Interviewer: Which surface does this 90-residue minibinder cover on its target, an acylphosphatase from Alphaproteobacteria?

The target is: MGRLSVLARISGRVQGVGYRDWCADEARKHGLTGWVRNRKDGLVEALFCGSQDAVEEMLEQARSGPRWANVDDIQTSPVLEPEEHETFERKPTV

The starting binder is: SNANKTKAEIEAETLHKETLYATRLHIKTDPLTDENIIKLARYIKRNLPYMTPEQQKEMIKKSIEALKGKSADAAERFKKLFKEVMKEPQ

Predicted complex (target, then binder):
């Protein structure tokens, strides 16, 4: 049951390097719900829902990502409308 | 310490901190159009009932301060729009 929802747009060499699987596993370890997906413009996009501490720790880990990733920037914005996510999922590319 | 606080007090404190975090991030990242200010005002209103009166005052004060830091005009528009949002049902 997350009280904070933060949308992250992650740029760099982040597609084709296992980032989404890593992200989903790491988010679940922090007790976060939400989702992660590739975007056709080359970004990885993720929604992290949970406590502030868990979201902040996840964002710090996301700066590194998996071994073969090279993260250039993470831009965040809040999702202010209530959202319910039971799990953390990979979503289709958009 | 948390050992001396009720569950309700801990939850109110957590909600206050998280609401303020999202408010500051919104102000930082979104254009401060009337639409986005109304969205923020509704978010704050939805969370206020779960805060203490002191936390409610602080929430409003800190929101105005954060808006002033970006635009005095945005802070004034928030004051007006927040009053209107508070009149909305639920």
């Amino acid at each position: 049951m997350g009280r904070l929802s933060v949308l992250a747009r992650i740029s760099g060499r982040v597609q084709g390097v296992g980032y989404r699987d890593w992200c989903a596993d790491e988010a679940r370890k922090h007790g976060l719900t939400g989702w992660v997906r590739n975007r056709k413009d080359g970004l990885v996009e993720a929604l992290f829902c949970g406590s502030q501490d868990a979201v902040e720790e996840m964002l710090e880990q996301a700066r590194s990502g998996p071994r073969w990733a090279n993260v250039d920037d993470i831009q965040t914005s809040p999702v202010l409308e209530p959202e319910e996510h039971e799990t953390f999922e990979r979503k289709p590319t958009v | 310490s948390n050992a001396n606080k009720t569950k309700a007090e801990i939850e109110a404190e957590t909600l206050h901190k998280e609401t303020l975090y999202a408010t500051r991030l919104h102000i930082k990242t979104d254009p401060l159009t009337d639409e986005n200010i109304i969205k923020l005002a509704r978010y704050i209103k939805r969370n206020l009932p779960y805060m203490t009166p002191e936390q409610q005052k602080e929430m409003i004060k800190k929101s105005i301060e954060a808006l002033k830091g970006k635009s005095a005009d945005a802070a004034e528009r928030f004051k007006k729009l927040f009053k209107e949002v508070m009149k909305e049902p639920q």

Designer: Its first two helices cover strand residues Leu4 and Thr76 to Pro78 of the target, helical Gln52 and Glu56, and a loop carrying Leu80 and Pro82. All structures and binding effects here are computed, with no experimental test. Each round mutates the parent, the best binder so far.

Interviewer: What does Tyr50Asp do?

Designer: Tyr50, in a binder loop, has no lasting target contact. Predicted affinity is much lower, and no reliable pose emerges. The contacts don't explain why.

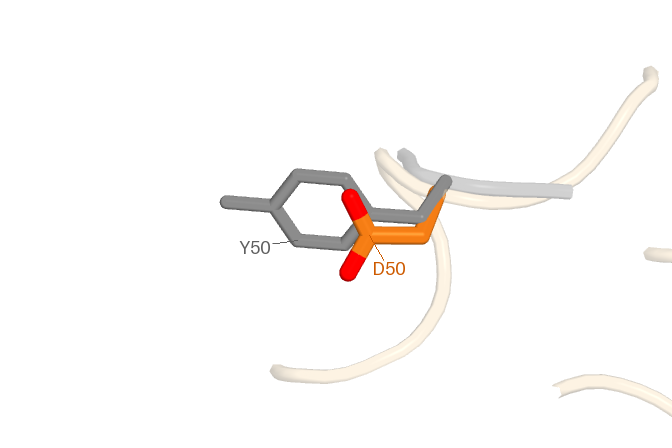
Tyr50Asp overlaid on the parent's pose, old side chain gray and new orange, with target residues (blue in close-ups) too distant to appear. These views use one predicted model apiece and draw its polar contacts as dashes; the text follows the consensus of the predictions, so the two can differ.

Interviewer: And Leu25Phe with Leu40His?

Designer: Leu25, in helix 1, rests on target Thr76, Ser77 and Pro78; Leu40, in helix 2, grazes target Leu80. The pair comes out far behind in the prediction, with no dependable placement. Phenylalanine may be too bulky, or histidine too polar.

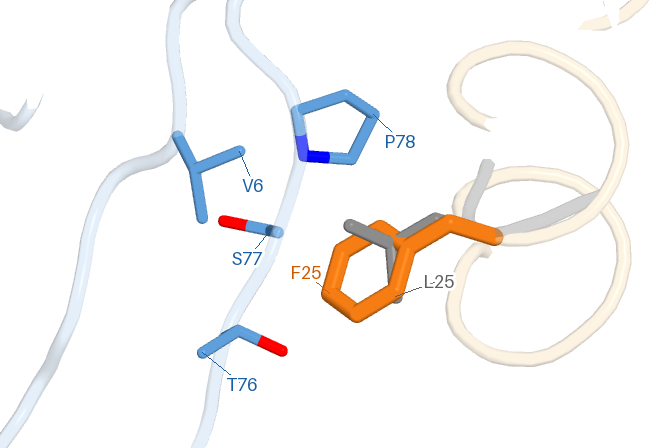
Leu25Phe overlaid on the parent's pose, beside target Val6 and Thr76 to Pro78.

Interviewer: What about Glu18Arg and Arg46Tyr?

Designer: Glu18 lies against target Gln52 and hydrogen-bonds to its backbone; Arg46 bonds to the target's Leu80 backbone and touches its Pro82. The change is predicted to be strongly deleterious. The pose is uncertain, perhaps because both backbone anchors are disturbed.

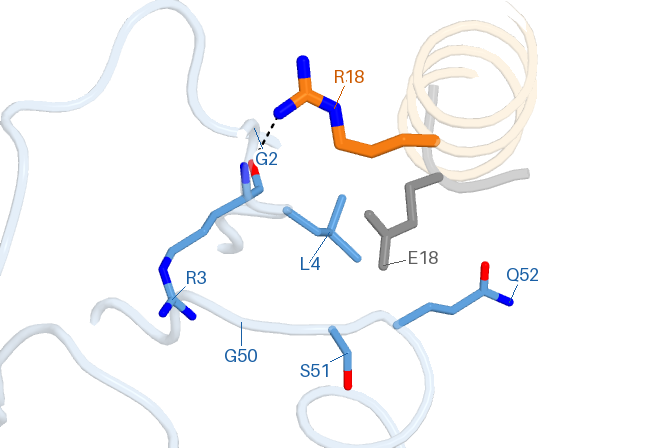
Glu18Arg near target Arg3, Leu4 and Gln52.

Interviewer: How does Glu18Asp fare?

Designer: It shortens that same partner of target Gln52, and is predicted to bind worse. The hydrogen bond survives but the packing goes, suggesting that reach matters. Binder Lys17 gains contact with target Gln52 and a salt bridge to target Asp53, while binder Leu25 loses target Thr76.

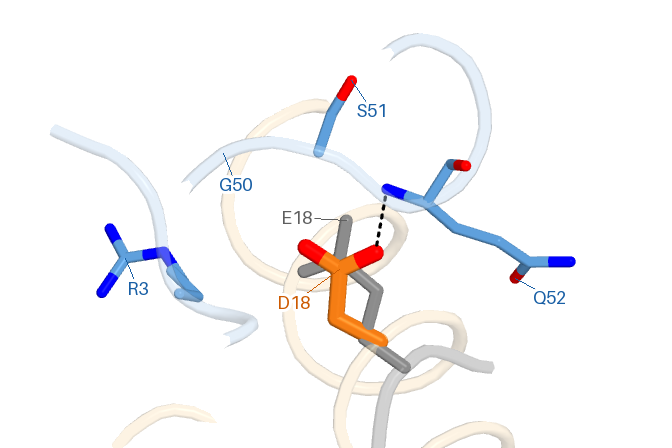
Glu18Asp near target Arg3, Ser51 and Gln52.

Interviewer: And Glu11Leu, Lys17Asn and Lys39Leu?

Designer: Glu11 has no steady partner, Lys17 brushes target Gln52, and Lys39 leans on target Leu80. Predicted affinity is far lower, without a convincing complex. Removing these charges may matter, but their effects can't be separated.

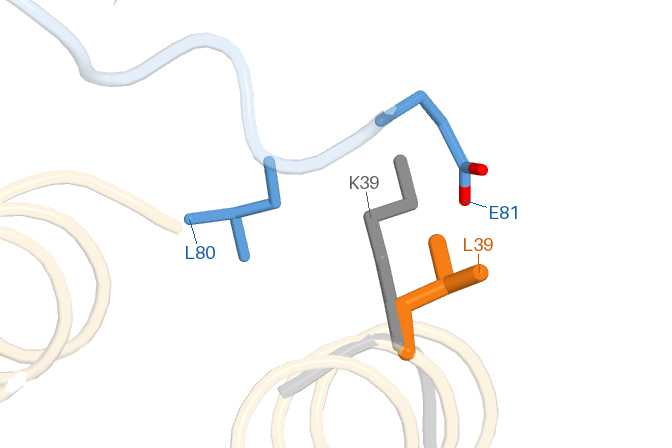
Lys39Leu overlaid on the parent's pose, beside target Leu80 and Glu81.

Interviewer: What happens with Tyr21Ile and Tyr43Phe?

Designer: Tyr21, in helix 1, covers target Leu4, Gln52 and Glu56; Tyr43, in helix 2, meets target Leu80. This variant is predicted to bind much worse and has no clear placement. The first position may need its ring, or the second its hydroxyl.

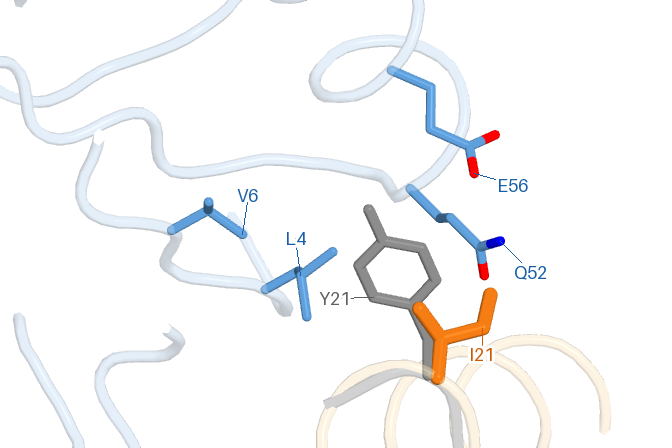
Tyr21Ile overlaid on the parent's pose, beside target Leu4, Val6, Gln52 and Glu56.

Interviewer: And Glu11Tyr with Glu18Tyr?

Designer: Of the two glutamates, only Glu18 holds the target, at Gln52. The prediction puts the pair far behind, its pose unresolved. A bulky ring probably substitutes poorly for a carboxylate bonding to backbone.

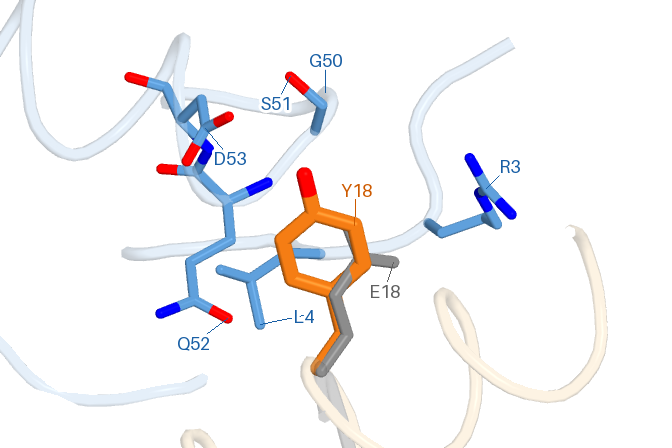
Glu18Tyr overlaid on the parent's pose, near target Arg3, Leu4, Gln52 and Asp53.

Interviewer: What about Leu25Glu and Arg46Asp?

Designer: Leu25 covers the target strand around Pro78, and Arg46 bonds to the target's Leu80 backbone. Predicted affinity is much lower. No trustworthy pose appears; burying a charge is probably costly, and aspartate cannot replace arginine as a hydrogen-bond donor.

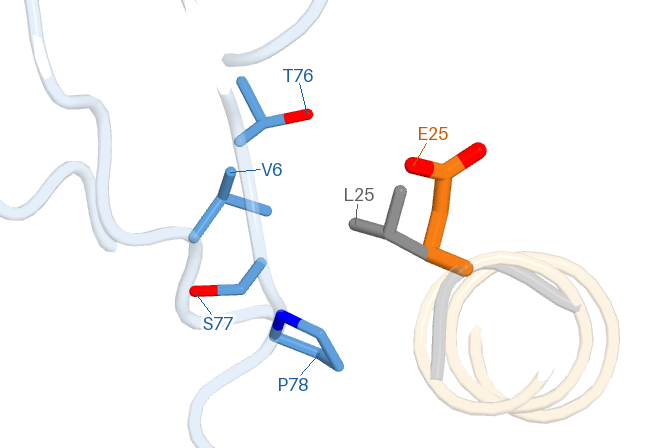
Leu25Glu overlaid on the parent's pose, beside target Val6 and Thr76 to Pro78.

Interviewer: How do His26Phe, Thr29His and Arg46Tyr fare?

Designer: His26 touches target Leu80, Thr29 skims target Thr76 to Pro78, and Arg46 holds the target loop. The trio is predicted to be deleterious. Phe26 contacts target Pro78 and Leu80, His29 grazes target Gln75 and Thr76, and Tyr46 disengages. The lost hydrogen bond may outweigh the added packing.

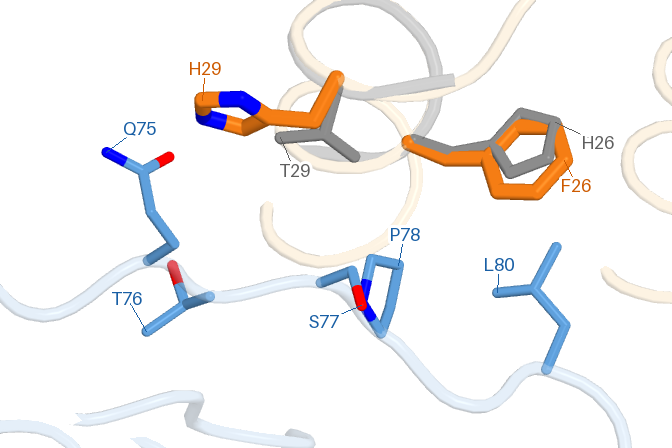
His26Phe and Thr29His beside target Gln75 to Pro78 and Leu80.

Interviewer: And Thr29Ser?

Designer: Thr29, ending helix 1, only skims that target strand. The mutation is predicted to be beneficial and gives the new parent. Ser29 settles against target Ser77, and binder Leu25 gains target Val6. Dropping a methyl group may let the helix sit closer.

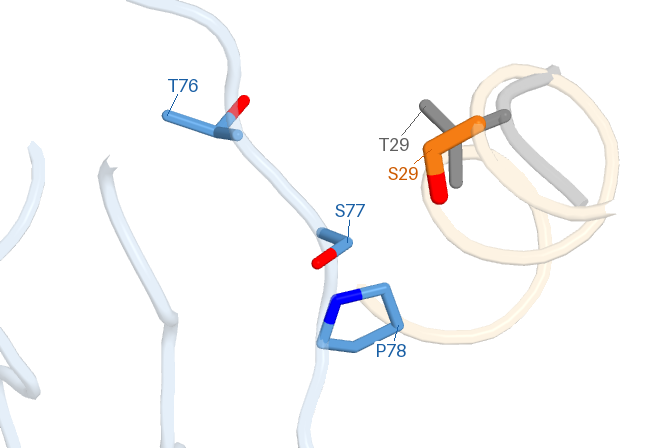
Thr29Ser beside target Thr76, Ser77 and Pro78.

Interviewer: What of Tyr21Leu, Leu25Gly and Asp30Pro?

Designer: Tyr21 and Leu25 cover the target around Leu4 and Val6, while Asp30, in a binder loop, brushes target Ser77. The variant is predicted to bind far worse, with no settled pose. Smaller side chains probably sacrifice packing, and glycine and proline may disturb the backbone.

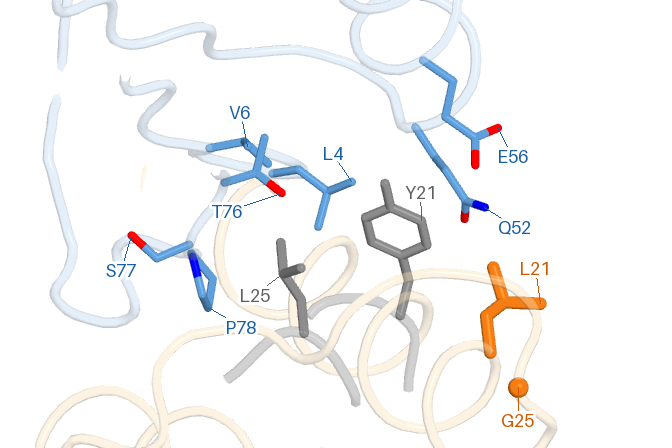
Tyr21Leu and Leu25Gly overlaid on the parent's pose, near target Leu4, Val6, Gln52 and Pro78.

Interviewer: And Asn4Gly with Tyr50Asp?

Designer: Neither binder loop residue steadily touches the target. The pair comes out ahead in the prediction and becomes the parent. Neither replacement makes steady contact, so the gain is unexplained. Tyr50Asp alone fares badly in the starting binder, so its effect apparently depends on binder Gly4, Ser29 or both.

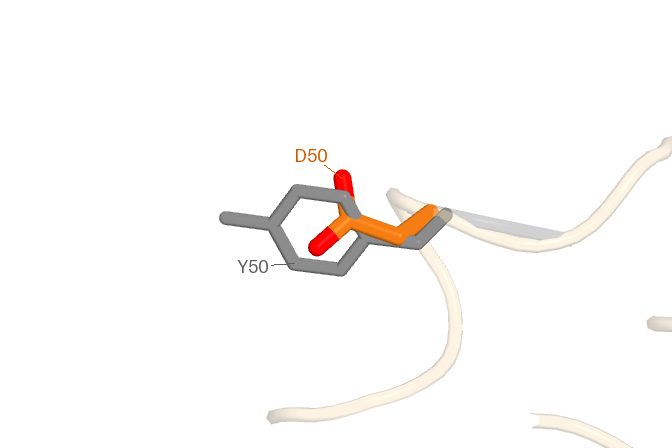
Tyr50Asp, with no target residue near enough to draw.

Interviewer: What do Ser29Thr and Ala72Lys do?

Designer: Ser29 rests on target Ser77; Ala72, in binder helix 4, has no steady partner. Predicted affinity is lower. Thr29 again only skims the strand, and binder Leu25 loses target Thr76. That fits the earlier preference for serine, though the lysine may contribute.

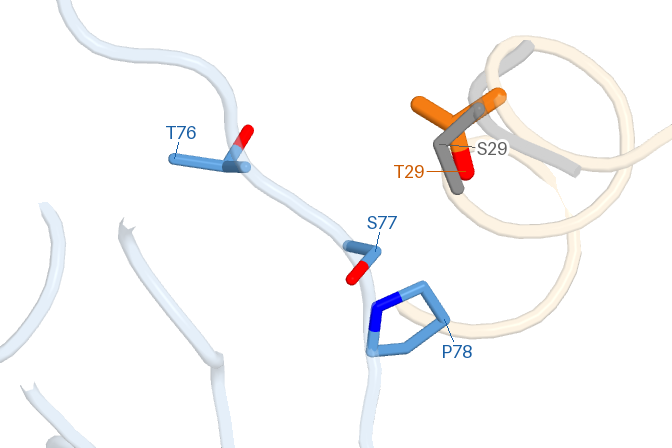
Ser29Thr beside target Thr76, Ser77 and Pro78.

Interviewer: And Tyr21Glu with Leu25Ile?

Designer: Tyr21 meets target Leu4, Gln52 and Glu56; Leu25 meets target Val6 and Thr76 to Pro78. The pair is predicted to be strongly deleterious, leaving placement uncertain. Glutamate may repel target Glu56, and isoleucine's branching near the backbone may fit poorly.

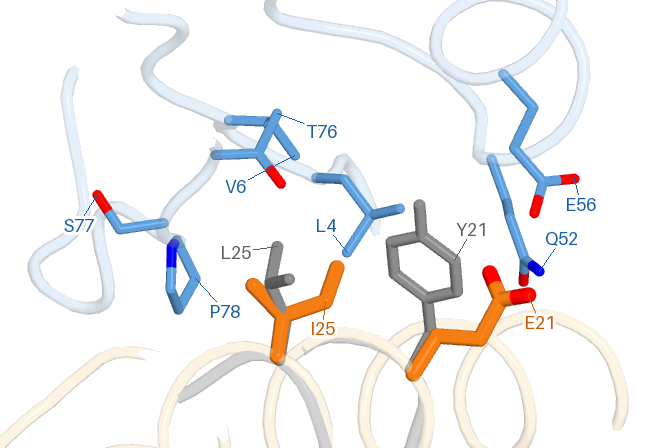
Leu25Ile and Tyr21Glu overlaid on the parent's pose, near target Leu4, Val6, Glu56 and Pro78.

Interviewer: How about Lys39Arg, Lys45Arg and Gln55Leu?

Designer: Lys39 now only grazes target Leu80; Lys45, in helix 2, and Gln55, in helix 3, lack steady contacts. Predicted affinity is higher, and all three enter the parent. Arg39 forms a salt bridge with target Glu81, while target Arg3 gains packing from binder Leu15 and a salt bridge from binder Asp50. Arginine's longer reach plausibly helps, though no variant isolates it.

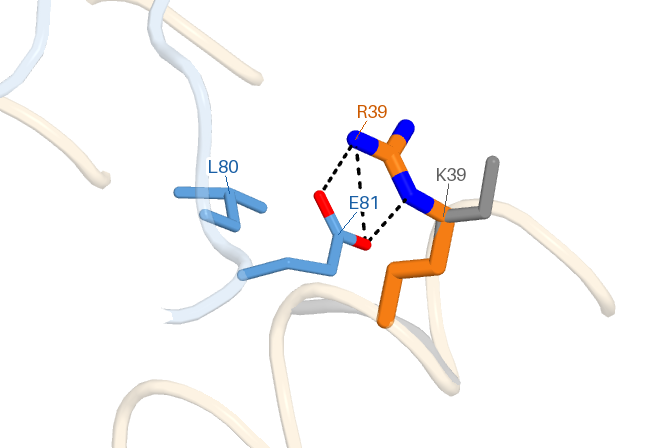
Lys39Arg beside target Leu80 and Glu81.

Interviewer: And Asp30Leu, Leu40Val and Tyr43Phe?

Designer: Asp30 brushes target Ser77; Leu40 grazes target Leu80, where Tyr43 also rests. This set comes out far behind in the prediction, lacking a reliable pose. Both variants containing Tyr43Phe fare badly, hinting that the hydroxyl matters, but each carries other mutations.

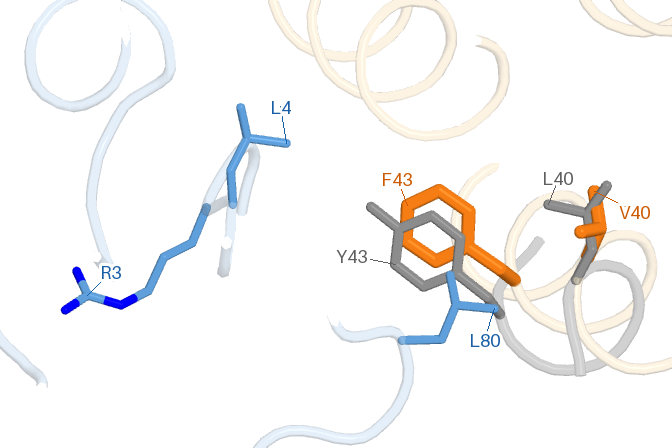
Tyr43Phe and Leu40Val near target Arg3, Leu4 and Leu80.

Interviewer: What about Ala22Leu and Arg46Glu?

Designer: Ala22, in helix 1, lightly touches target Leu4, Pro78 and Leu80; Arg46 holds target Leu80 and Pro82. The variant is predicted to bind much worse, with no credible placement. Leucine may crowd the interface, and glutamate cannot donate arginine's hydrogen bond.

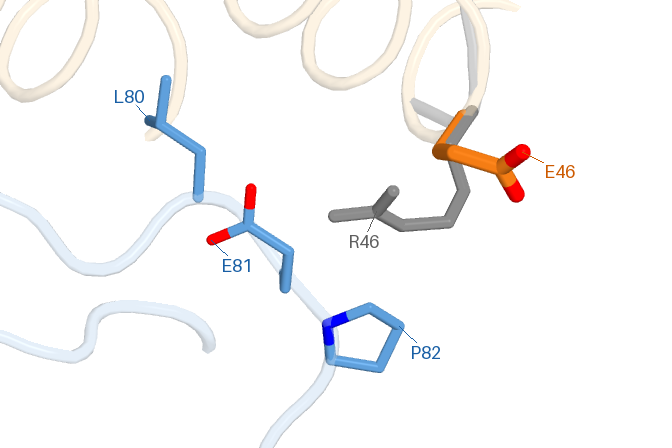
Arg46Glu overlaid on the parent's pose, beside target Leu80, Glu81 and Pro82.

Interviewer: And Leu15Gln, Glu18Gln and Ala22Thr?

Designer: Leu15 lies against target Arg3, Glu18 now bonds to the backbone of target Arg3 and Gln52, and Ala22 sits lightly near target Pro78. Predicted affinity is far lower. Gln15 merely brushes target Gly2, Gln18 touches target Gly2 and Leu4 without those bonds, and Thr22 meets target Pro78. Binder Asp50 also loses its salt bridge. The missing polar contacts probably contribute.

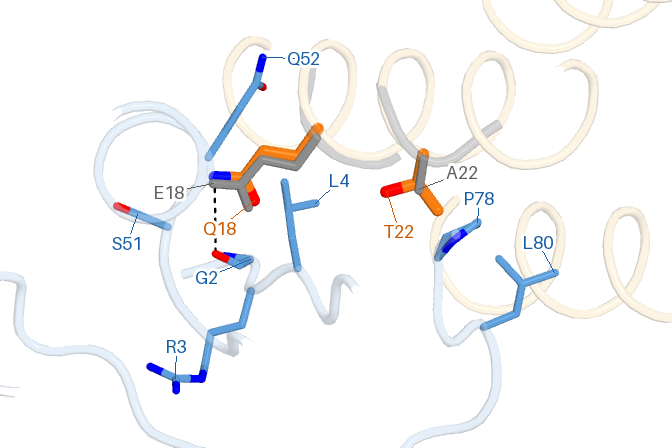
Glu18Gln and Ala22Thr near target Gly2, Arg3, Leu4, Gln52 and Pro78.

Interviewer: Which design is best overall?

Designer: The parent carrying Asn4Gly, Thr29Ser, Lys39Arg, Lys45Arg, Tyr50Asp and Gln55Leu. It is predicted to bind far better than the start, with a confidently modelled interface.

Its sequence is: SNAGKTKAEIEAETLHKETLYATRLHIKSDPLTDENIIRLARYIRRNLPDMTPELQKEMIKKSIEALKGKSADAAERFKKLFKEVMKEPQ

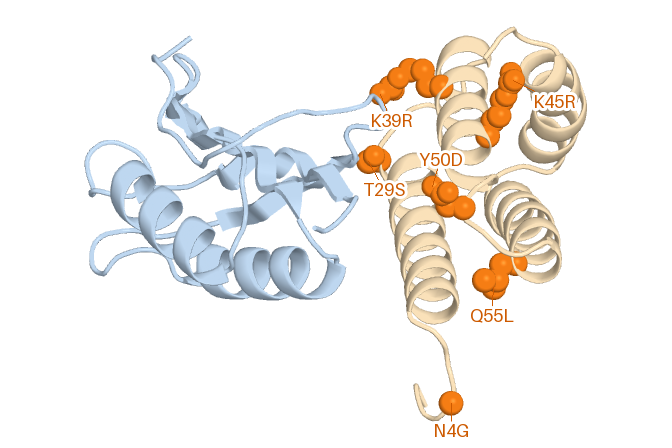
The final complex, target pale blue and binder pale orange, with side chains that differ from the start as orange spheres.

Interviewer: What does this target want from a binder?

Designer: On helix 1, the predictions favor Glu18, with the length and carboxylate to bond to the backbone of target Arg3 and Gln52. They also favor aromatic Tyr21 across target Leu4, Gln52 and Glu56, nonpolar Leu25 on the strands, and small Ser29 against target Ser77.

Around target Leu80, they favor binder His26 and Tyr43 for packing and Arg46 as a hydrogen-bond donor. Complementary charges flank the site: binder Arg39 pairs with target Glu81, and binder Asp50 with target Arg3, which binder Leu15 also covers.

They disfavor shortening binder Glu18. On the less certain evidence of combined mutations, they also disfavor enlarging or neutralizing it, replacing the binder's Tyr21, Leu25 or Tyr43, adding bulk at its Ala22, and exchanging its Arg46 for an acid or a tyrosine.